Point mutations in a three-helix contact surface against a winged helix-turn-helix domain

The target was a winged helix-turn-helix domain-containing protein from an unclassified Methylobacterium, a fold best known for binding DNA. Its sequence, possibly one domain of a longer protein, was: MTYLHVAPPMSSMETRRPQATRRLRQTLSDALDEADRIEPADIAVHLGRISALAHEVRFLIFALLVRHEGSLSAKAIAALSRQRTSTVLRNLHMLIAEQLIEVEDDGKGGRFFAANRNEATKLAAFFAGRSDEGCGPTVPCHPDHSGPRAP
The binder was a minibinder of 72 residues, and its starting sequence was: MPLLSDEERERRFRRAADGDPEAIFDMAELFRRRGFSIVAALMLAARAPPVAEEVGPEEFREAVDEIIRRAQ

The predicted pose of the binder on its target:
């Protein structure tokens, strides 16, 4: 008799899991369809940046700098990332080579590092499927999801 | 580092949907720490951040494998 009624499991979580898996498959399918439209030269640029970011410490450093609206010294980055300053400097050099980080000199021997926000935006748009092929430099490239007239 | 509140998480989801690189890269780092590859983390952060709250890296890999199989 003890097997006949067991409190049902948390059904909302079980229902959401199949829906989330379906949304994941749709997201991936859309991304693959859009990838066929990307120019090979644009793919090559972003592959170099992805390769540079495919390192735990380098990705952390880049994300910290994108979040910070100004610039940071290598010492400040080392404190925030919990890394040695020498390690931070090596990783910054690799990010600078991919034009993801800019160097600012205060004219007094201090060097500061900031994310290149234009290039960060381009990389984010590449992953979102919002490339610049169909848009001019002065025209926004954000899709209008409401497309139809406002309700 | 303090945990994000539900309100701050929702704000980041909205900013990412608007294409804000700060939100996208910040969330991608959170996803990467959960075991997503960098490509998976960036794709989910840029396209469907709430999905990463409900599926894991294993489900992501399986979904990729399934799409590849269906394309064959």
């Amino acid at each position: 008799m003890t097997y006949l009624h067991v409190a049902p499991p948390m059904s909302s979580m079980e229902t959401r899991r199949p829906q989330a898996t379906r949304r994941l498959r749709q997201t991936l399918s859309d991304a693959l369809d859009e990838a066929d439209r990307i120019e090979p030269a644009d793919i090559a640029v972003h592959l170099g940046r992805i390769s540079a970011l495919a390192h735990e410490v380098r990705f952390l450093i880049f994300a910290l700098l994108v979040r910070h609206e100004g610039s940071l010294s290598a010492k400040a980055i080392a404190a925030l990332s919990r890394q040695r300053t020498s390690t931070v400097l090596r990783n910054l050099h690799m990010l600078i080579a991919e034009q993801l980080i800019e160097v600012e000199d205060d004219g007094k021997g201090g060097r500061f590092f900031a994310a290149n926000r234009n290039e960060a935006t381009k990389l984010a748009a590449f992953f979102a499927g919002r490339s610049d092929e169909g848009c001019g430099p002065t025209v926004p490239c954000h899709p209008d999801h409401s497309g139809p007239r406002a309700p | 580092m303090p945990l994000l509140s539900d309100e701050e998480r929702e704000r980041r989801f909205r900013r990412a949907a608007d294409g804000d690189p700060e939100a996208i890269f910040d969330m991608a780092e959170l996803f990467r720490r959960r075991g997503f590859s960098i490509v998976a983390a960036l794709m989910l952060a840029a396209r469907a951040p709430p999905v990463a709250e409900e599926v894991g890296p294993e489900e992501f890999r399986e979904a990729v494998d399934e799409i590849i199989r269906r394309a064959q």

All structures and outcomes described here were computed, not measured, and real binding may differ from what the model predicts.

The modelled site on the target was largely helical and mostly nonpolar, with charged residues around it. Three binder helices covered it. Helix 2 set F25 against target residues F59, F62, V66, A120 and L123, while D26 paired with target R67. Helix 3 crossed the middle, with I38 on L53, A54 and F59, L42 on F59 and F127, and R47 in a salt bridge with E34. Helix 4 placed F60, A63 and I67 along target L24, L28 and L32. The binder's first helix made no listed contact. Each variant below was compared with the baseline, meaning the best design up to that point.

The first variant carried P49→E. P49 lay in binder helix 3 and had no steady contact with the target. Predicted affinity rose, and the mutation was carried into a new baseline. E49 formed a salt bridge with target R130, and the likely reason is this pairing of opposite charges where the proline had offered nothing. Nearby contacts also shifted: F36 now reached target L32, while L42 no longer touched F59.

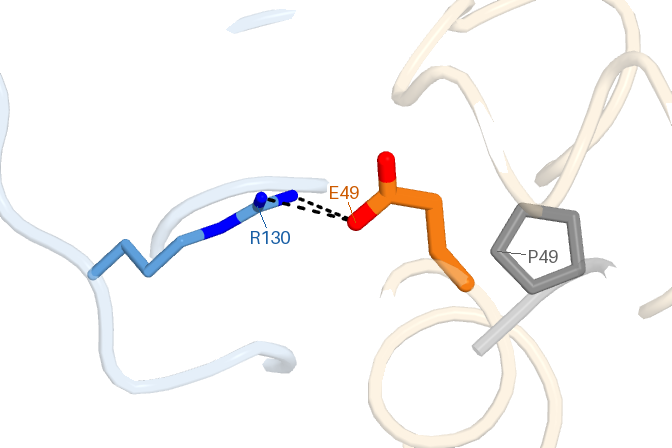
Close-up of P49→E, with the old side chain in gray, the new one in orange and target residue R130 in blue. Here and below, any dashes link polar atoms that lie close in one sampled model; the text goes by what most predictions agree on, which may be fewer bonds.

Next came E54→W, near the end of binder helix 3, where E54 formed a salt bridge with target R23. This variant scored far below the baseline, which was retained. The model could not place W54 reliably, so its contacts cannot be read. A plausible reason is that tryptophan, bulky and uncharged, cannot replace the acidic partner of R23.

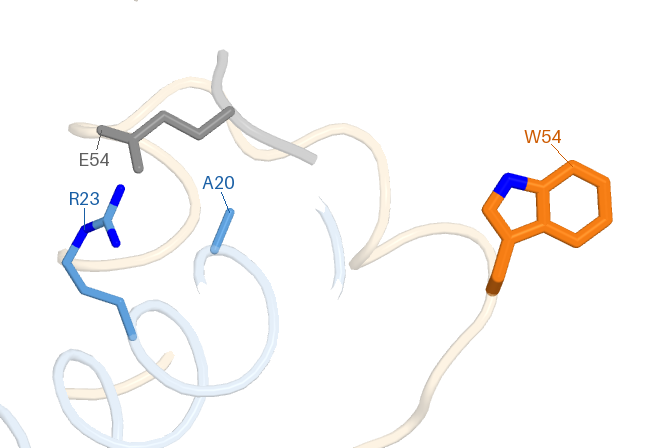
Close-up of E54→W, with the variant laid onto the earlier design's pose and target residues A20 and R23 drawn.

A17→L changed a binder loop residue that had no steady contact with the target. Predicted binding was essentially unchanged, and the baseline stayed as it was. L17 did not reach the target either, which probably explains why the larger nonpolar side chain made no difference.

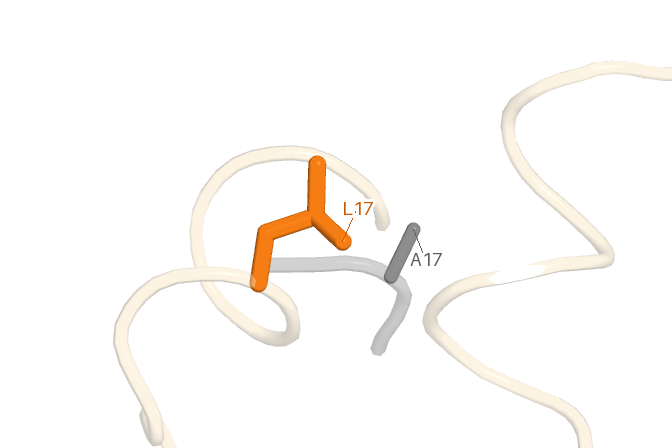
Close-up of A17→L, with the old binder laid onto the new pose and no target residue close enough to be drawn.

In L42→P, the mutated residue sat in binder helix 3 and packed against the aromatic ring of target F127. The mutation was predicted to destabilize the complex severely, and it was dropped. P42 still touched F127, so loss of that contact is not the explanation. Proline fits poorly within a helix, and a disturbed helix 3 is the likelier cause; M43 also lost its contact with target A31.

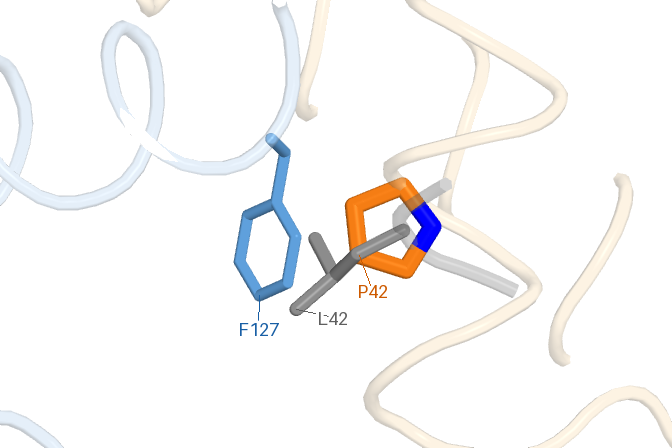
Close-up of L42→P, with target residue F127 drawn.

L44→V shortened a binder helix 3 side chain that packed on target L28 and L32. By the model, this variant was less likely to bind than the baseline, which was kept. V44 touched A31 and L32 but no longer L28. The smaller side chain probably filled this nonpolar patch less well.

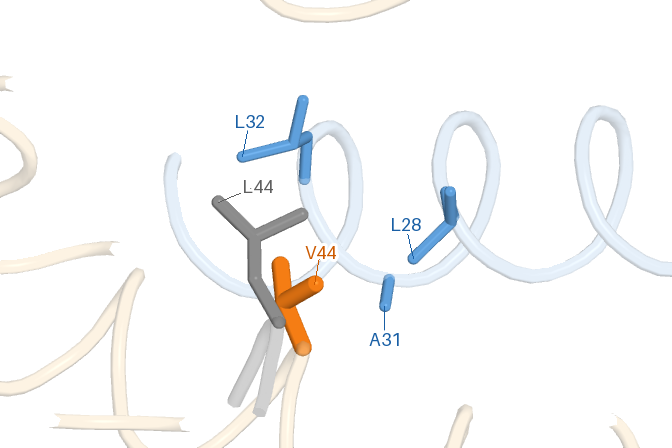
Close-up of L44→V, with target residues L28, A31 and L32 drawn.

A46→G removed a methyl group from binder helix 3, where A46 packed on target F127 and A128. The variant scored above the baseline and replaced it. G46 itself kept only slight contact with A128 and R130. Elsewhere, E29 gained a salt bridge with target R67 and R70 reached S29, while M43 lost A31 and F60 lost L24. Less bulk at position 46 may have let the surfaces settle together better, but the contacts do not settle the matter.

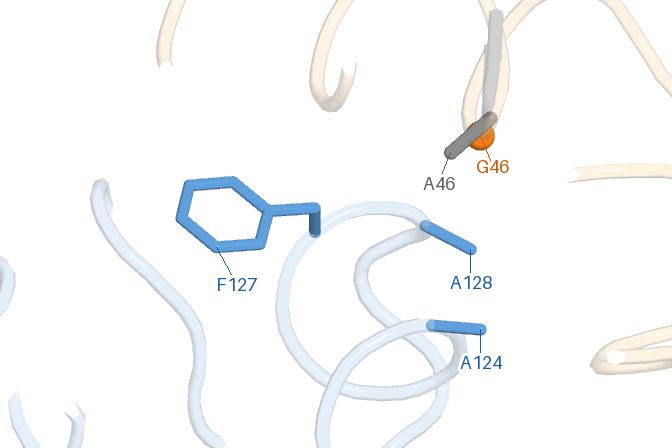
Close-up of A46→G, with target residues A124, F127 and A128 drawn.

L3→R put a positive charge in the binder's first loop, where L3 had no steady contact with the target. Predicted affinity stayed about level, and the baseline was not replaced. R3 made no steady contact either, so the new charge apparently lay too far from the site to matter.

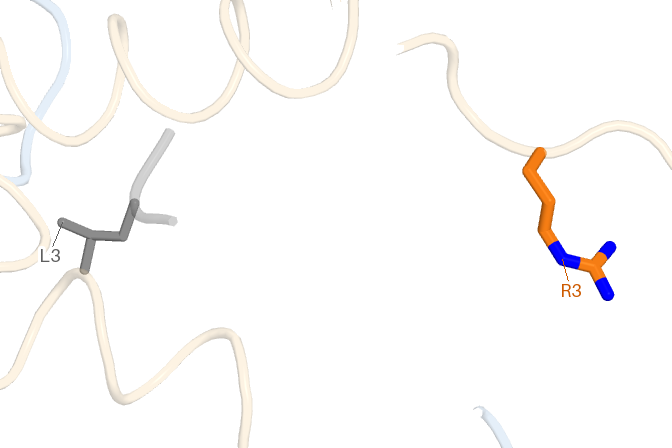
Close-up of L3→R, with the old binder laid onto the new pose and no target residue close enough to be drawn.

G46→D returned to the glycine in binder helix 3, which lay lightly against target A128 and R130. Predicted binding was greatly reduced, and G46 was retained. The model gave D46 no dependable position. Although R130 is positively charged, any attraction to it did not rescue the variant; the added size and charge beside small A128 may have been poorly tolerated.

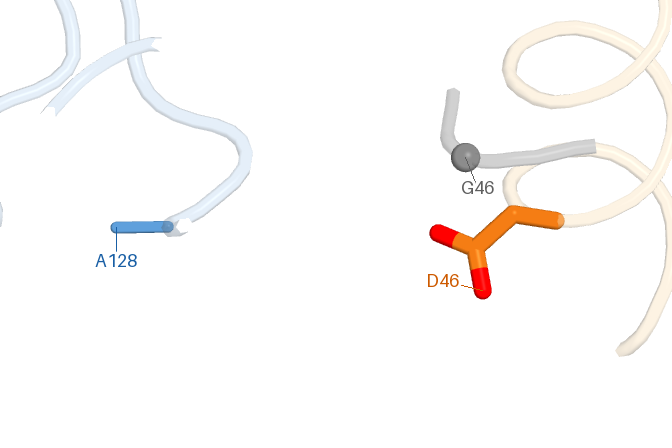
Close-up of G46→D, with target residue A128 drawn.

V55→A trimmed a binder loop residue that packed on target A20. The model scored it below the baseline, which stayed in place. A55 still touched A20, and several contacts appeared elsewhere, including F60 on target L24. These gains did not compensate, and the smaller nonpolar surface of alanine is the probable reason.

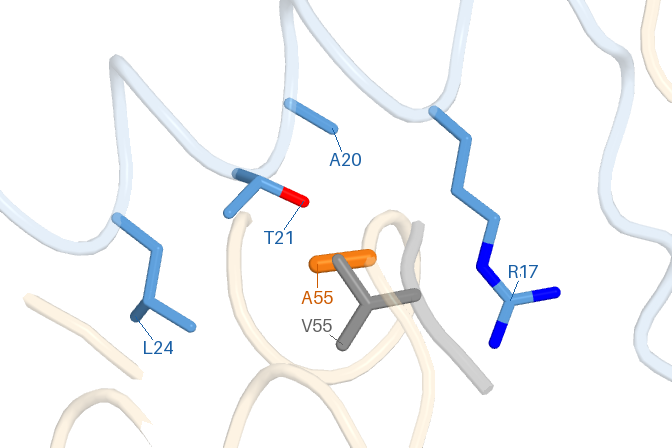
Close-up of V55→A, with target residues R17, A20, T21 and L24 drawn.

I38→P altered the start of binder helix 3, where I38 packed on target L53, A54 and F59. The predicted loss was large, and the mutation was not kept. P38 touched only I50, and the side chain of R32 lost its hydrogen bond to the backbone of A54. The compact proline probably could not cover the nonpolar patch that isoleucine had filled.

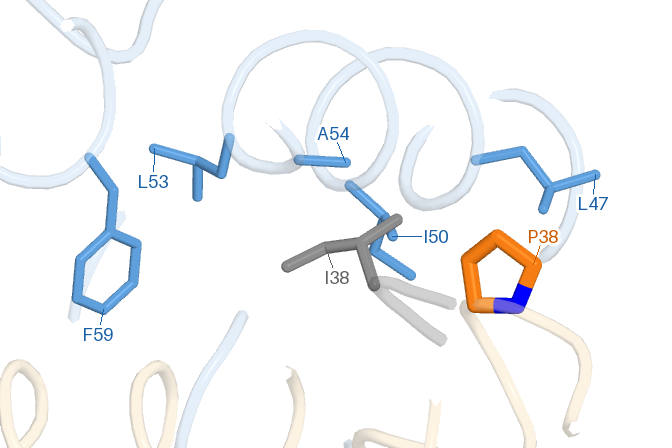
Close-up of I38→P, with target residues L47, I50, L53, A54 and F59 drawn.

L42→A revisited the leucine facing target F127, this time with a residue that suits a helix. The variant was far less likely to bind, by the model, and L42 remained. No trustworthy placement was obtained for A42. Alanine offers much less nonpolar surface to F127, which suggests that this position needs bulk as well as an intact helix.

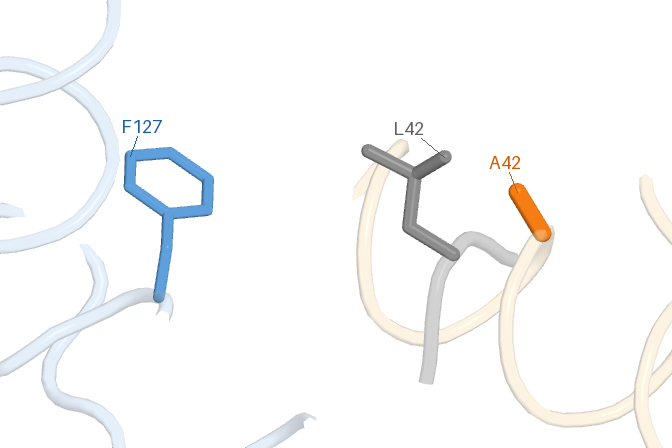
Close-up of L42→A, with target residue F127 drawn.

M43→K replaced a binder helix 3 residue whose side chain lay among target E34, A35, I38, F127 and P137. It was predicted to destabilize the complex strongly, so the baseline stood. K43 had no reliable modelled position. The nearby acidic E34 might have favored lysine, but most of this pocket is nonpolar, and burying a charge there was probably costly.

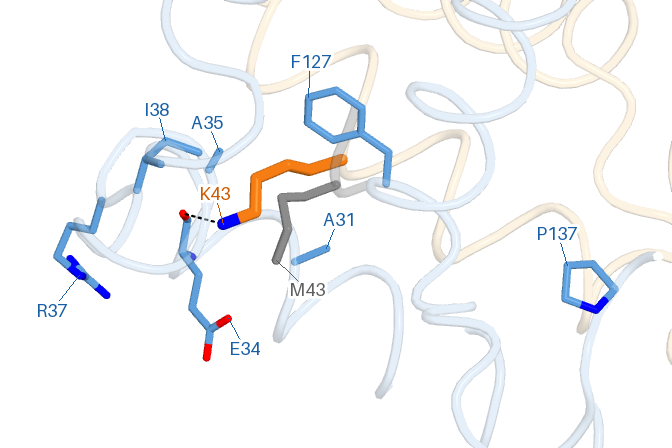
Close-up of M43→K, with target residues A31, E34, A35, R37, I38, F127 and P137 drawn.

V55→R tested a long, charged side chain at the loop position that packed on target A20. Predicted affinity fell sharply, further than with alanine, and V55 was retained. The model did not settle R55 into a dependable pose. Its size and its positive charge, close to target R17 and R23, both make a poor fit plausible.

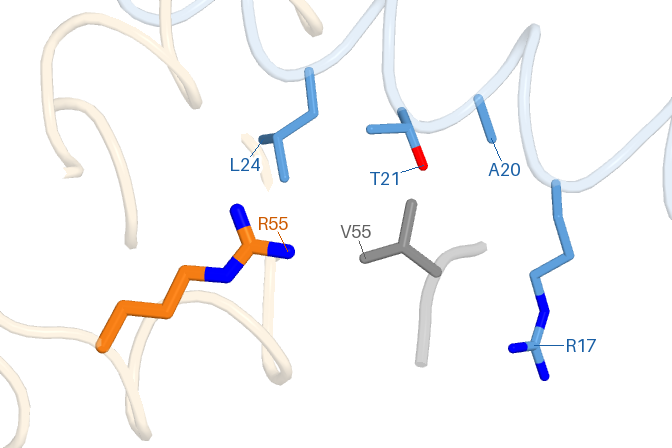
Close-up of V55→R, with the variant laid onto the earlier design's pose and target residues R17, A20, T21 and L24 drawn.

D18→Y exchanged a binder loop residue that had only a slight contact with target R130. There was no real change in predicted binding, and the baseline was kept. Y18 packed on target T121 and A125, but E29 lost its salt bridge with R67 and R32 its hydrogen bond to the backbone of A54. The new aromatic contact may simply have been offset by these losses.

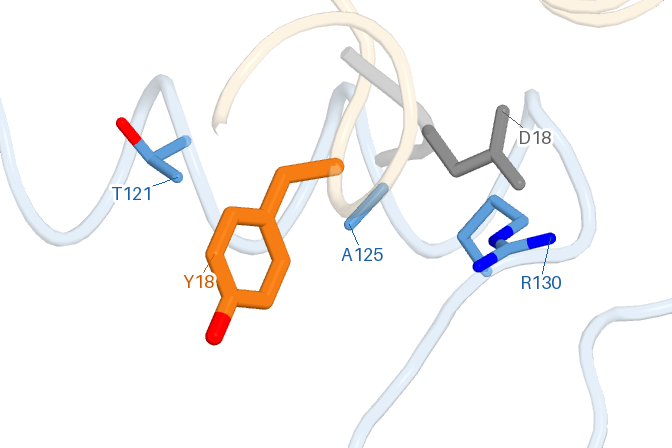
Close-up of D18→Y, with the old binder laid onto the new pose and target residues T121, A125 and R130 drawn.

M1→Q changed the binder's first residue, which had no steady contact with the target. The score held at the baseline's level, and the mutation was not carried forward. Q1 remained out of contact. The same E29 and R32 interactions disappeared here too, without a predicted penalty, which hints that neither is decisive.

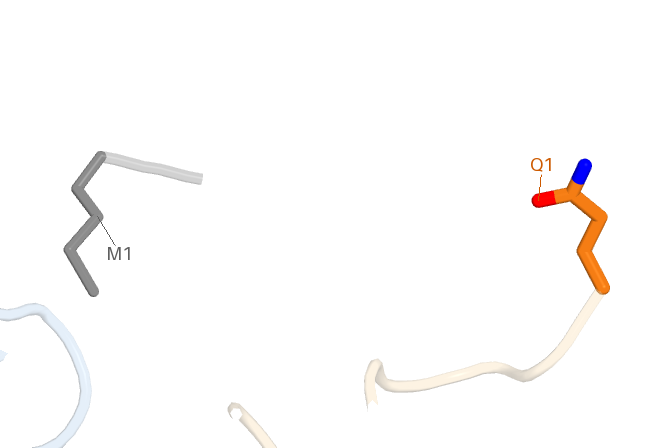
Close-up of M1→Q, with the old binder laid onto the new pose and no target residue close enough to be drawn.

I38→M placed a longer, flexible side chain where I38 packed on target L53, A54 and F59. By the model, the variant was about as likely to bind as the baseline, which stayed. M38 kept all three contacts and added I50. Another sizeable nonpolar side chain evidently suited this patch, in contrast to proline.

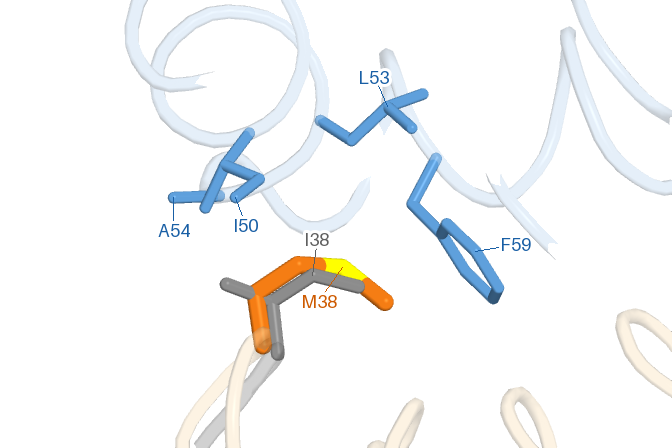
Close-up of I38→M, with target residues I50, L53, A54 and F59 drawn.

V51→A reduced a binder helix 3 residue that packed on target R23 and L24. Predicted binding was reduced, and V51 was kept. A51 touched L24 and T27 but not R23, while F60 regained L24. The loss of nonpolar bulk is again the likely reason.

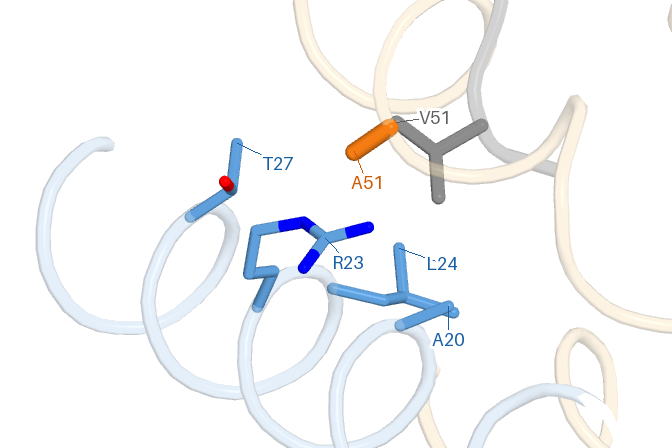
Close-up of V51→A, with target residues A20, R23, L24 and T27 drawn.

D26→S removed a negative charge from binder helix 2, where D26 packed on and formed a salt bridge with target R67. The model saw little difference between the variant and the baseline, which was left in place. S26 had only a faint contact with R67. Since E29 also paired with R67, the charge of D26 may have been partly redundant.

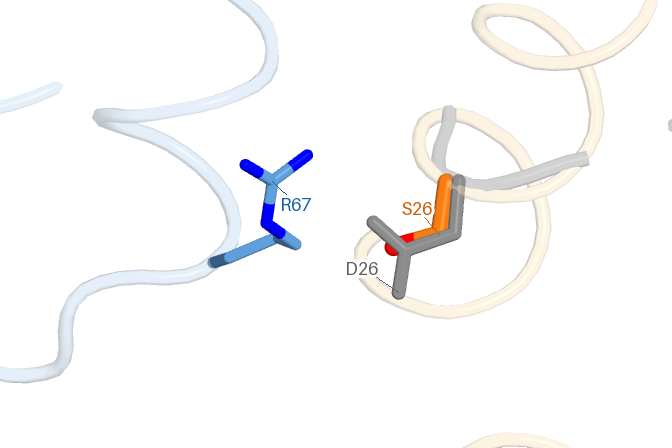
Close-up of D26→S, with target residue R67 drawn.

The last variant, R47→V, affected a binder helix 3 residue that packed on target A31 and A128, formed a salt bridge with E34 and made a side-chain hydrogen bond to the backbone of F127. It scored far below the baseline and was rejected. V47 could not be placed with confidence. Valine can supply neither the charge nor the hydrogen bond, and this probably accounts for much of the loss.

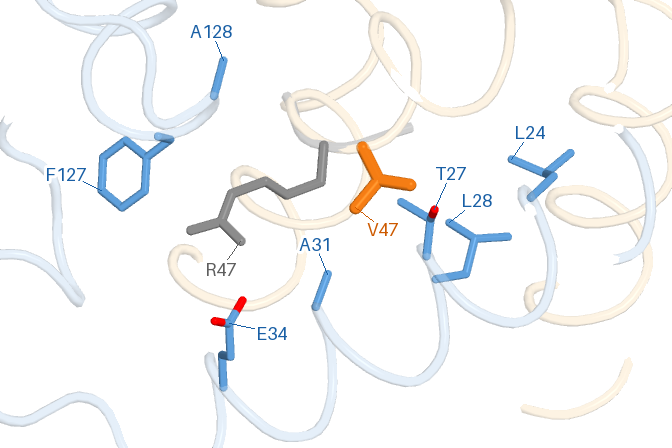
Close-up of R47→V, with the variant laid onto the earlier design's pose and target residues L24, T27, L28, A31, E34, F127 and A128 drawn.

The best design overall was therefore the starting sequence with P49→E/A46→G, predicted to bind far better than the start, with a confidently modelled interface: MPLLSDEERERRFRRAADGDPEAIFDMAELFRRRGFSIVAALMLAGRAEPVAEEVGPEEFREAVDEIIRRAQ

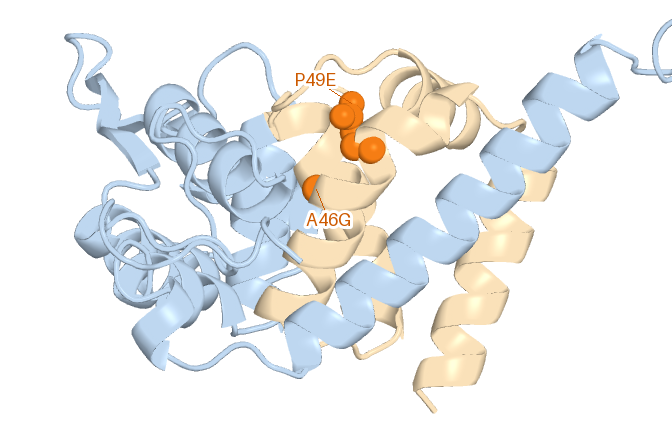
The whole final complex, with the target in pale blue, the binder in pale orange and the side chains that differ from the start shown as orange spheres.

Taken together, the predictions favor a binder whose third helix stays intact and presents nonpolar bulk to the middle of this target. Position 42 called for leucine against F127, since both proline and alanine failed badly. Position 38 accepted isoleucine or methionine over L53, A54 and F59, but not proline. Methionine suited the mostly nonpolar pocket at position 43, where lysine did not. Leucine at 44 and valine at 51 and 55 were each preferred to a smaller residue, and arginine at 55 was worse still.

Charge helped where it met a partner. The predictions favor arginine at 47, facing E34 and the backbone of F127, and glutamate at 49, facing R130. Glutamate at 54, beside R23, was preferred to tryptophan, the only alternative tried. The charge at 26 seemed dispensable, at least while E29 also paired with R67. At 46, the smallest residue scored best and aspartate did badly, although the reason remains uncertain. Changes at positions 1, 3 and 17, away from the target, brought no predicted benefit, and neither did a tyrosine at 18 that gained contacts. What to avoid, by these predictions, is proline at 38 or 42, trimmed nonpolar side chains along helix 3, and charge placed in its nonpolar or tightly packed positions.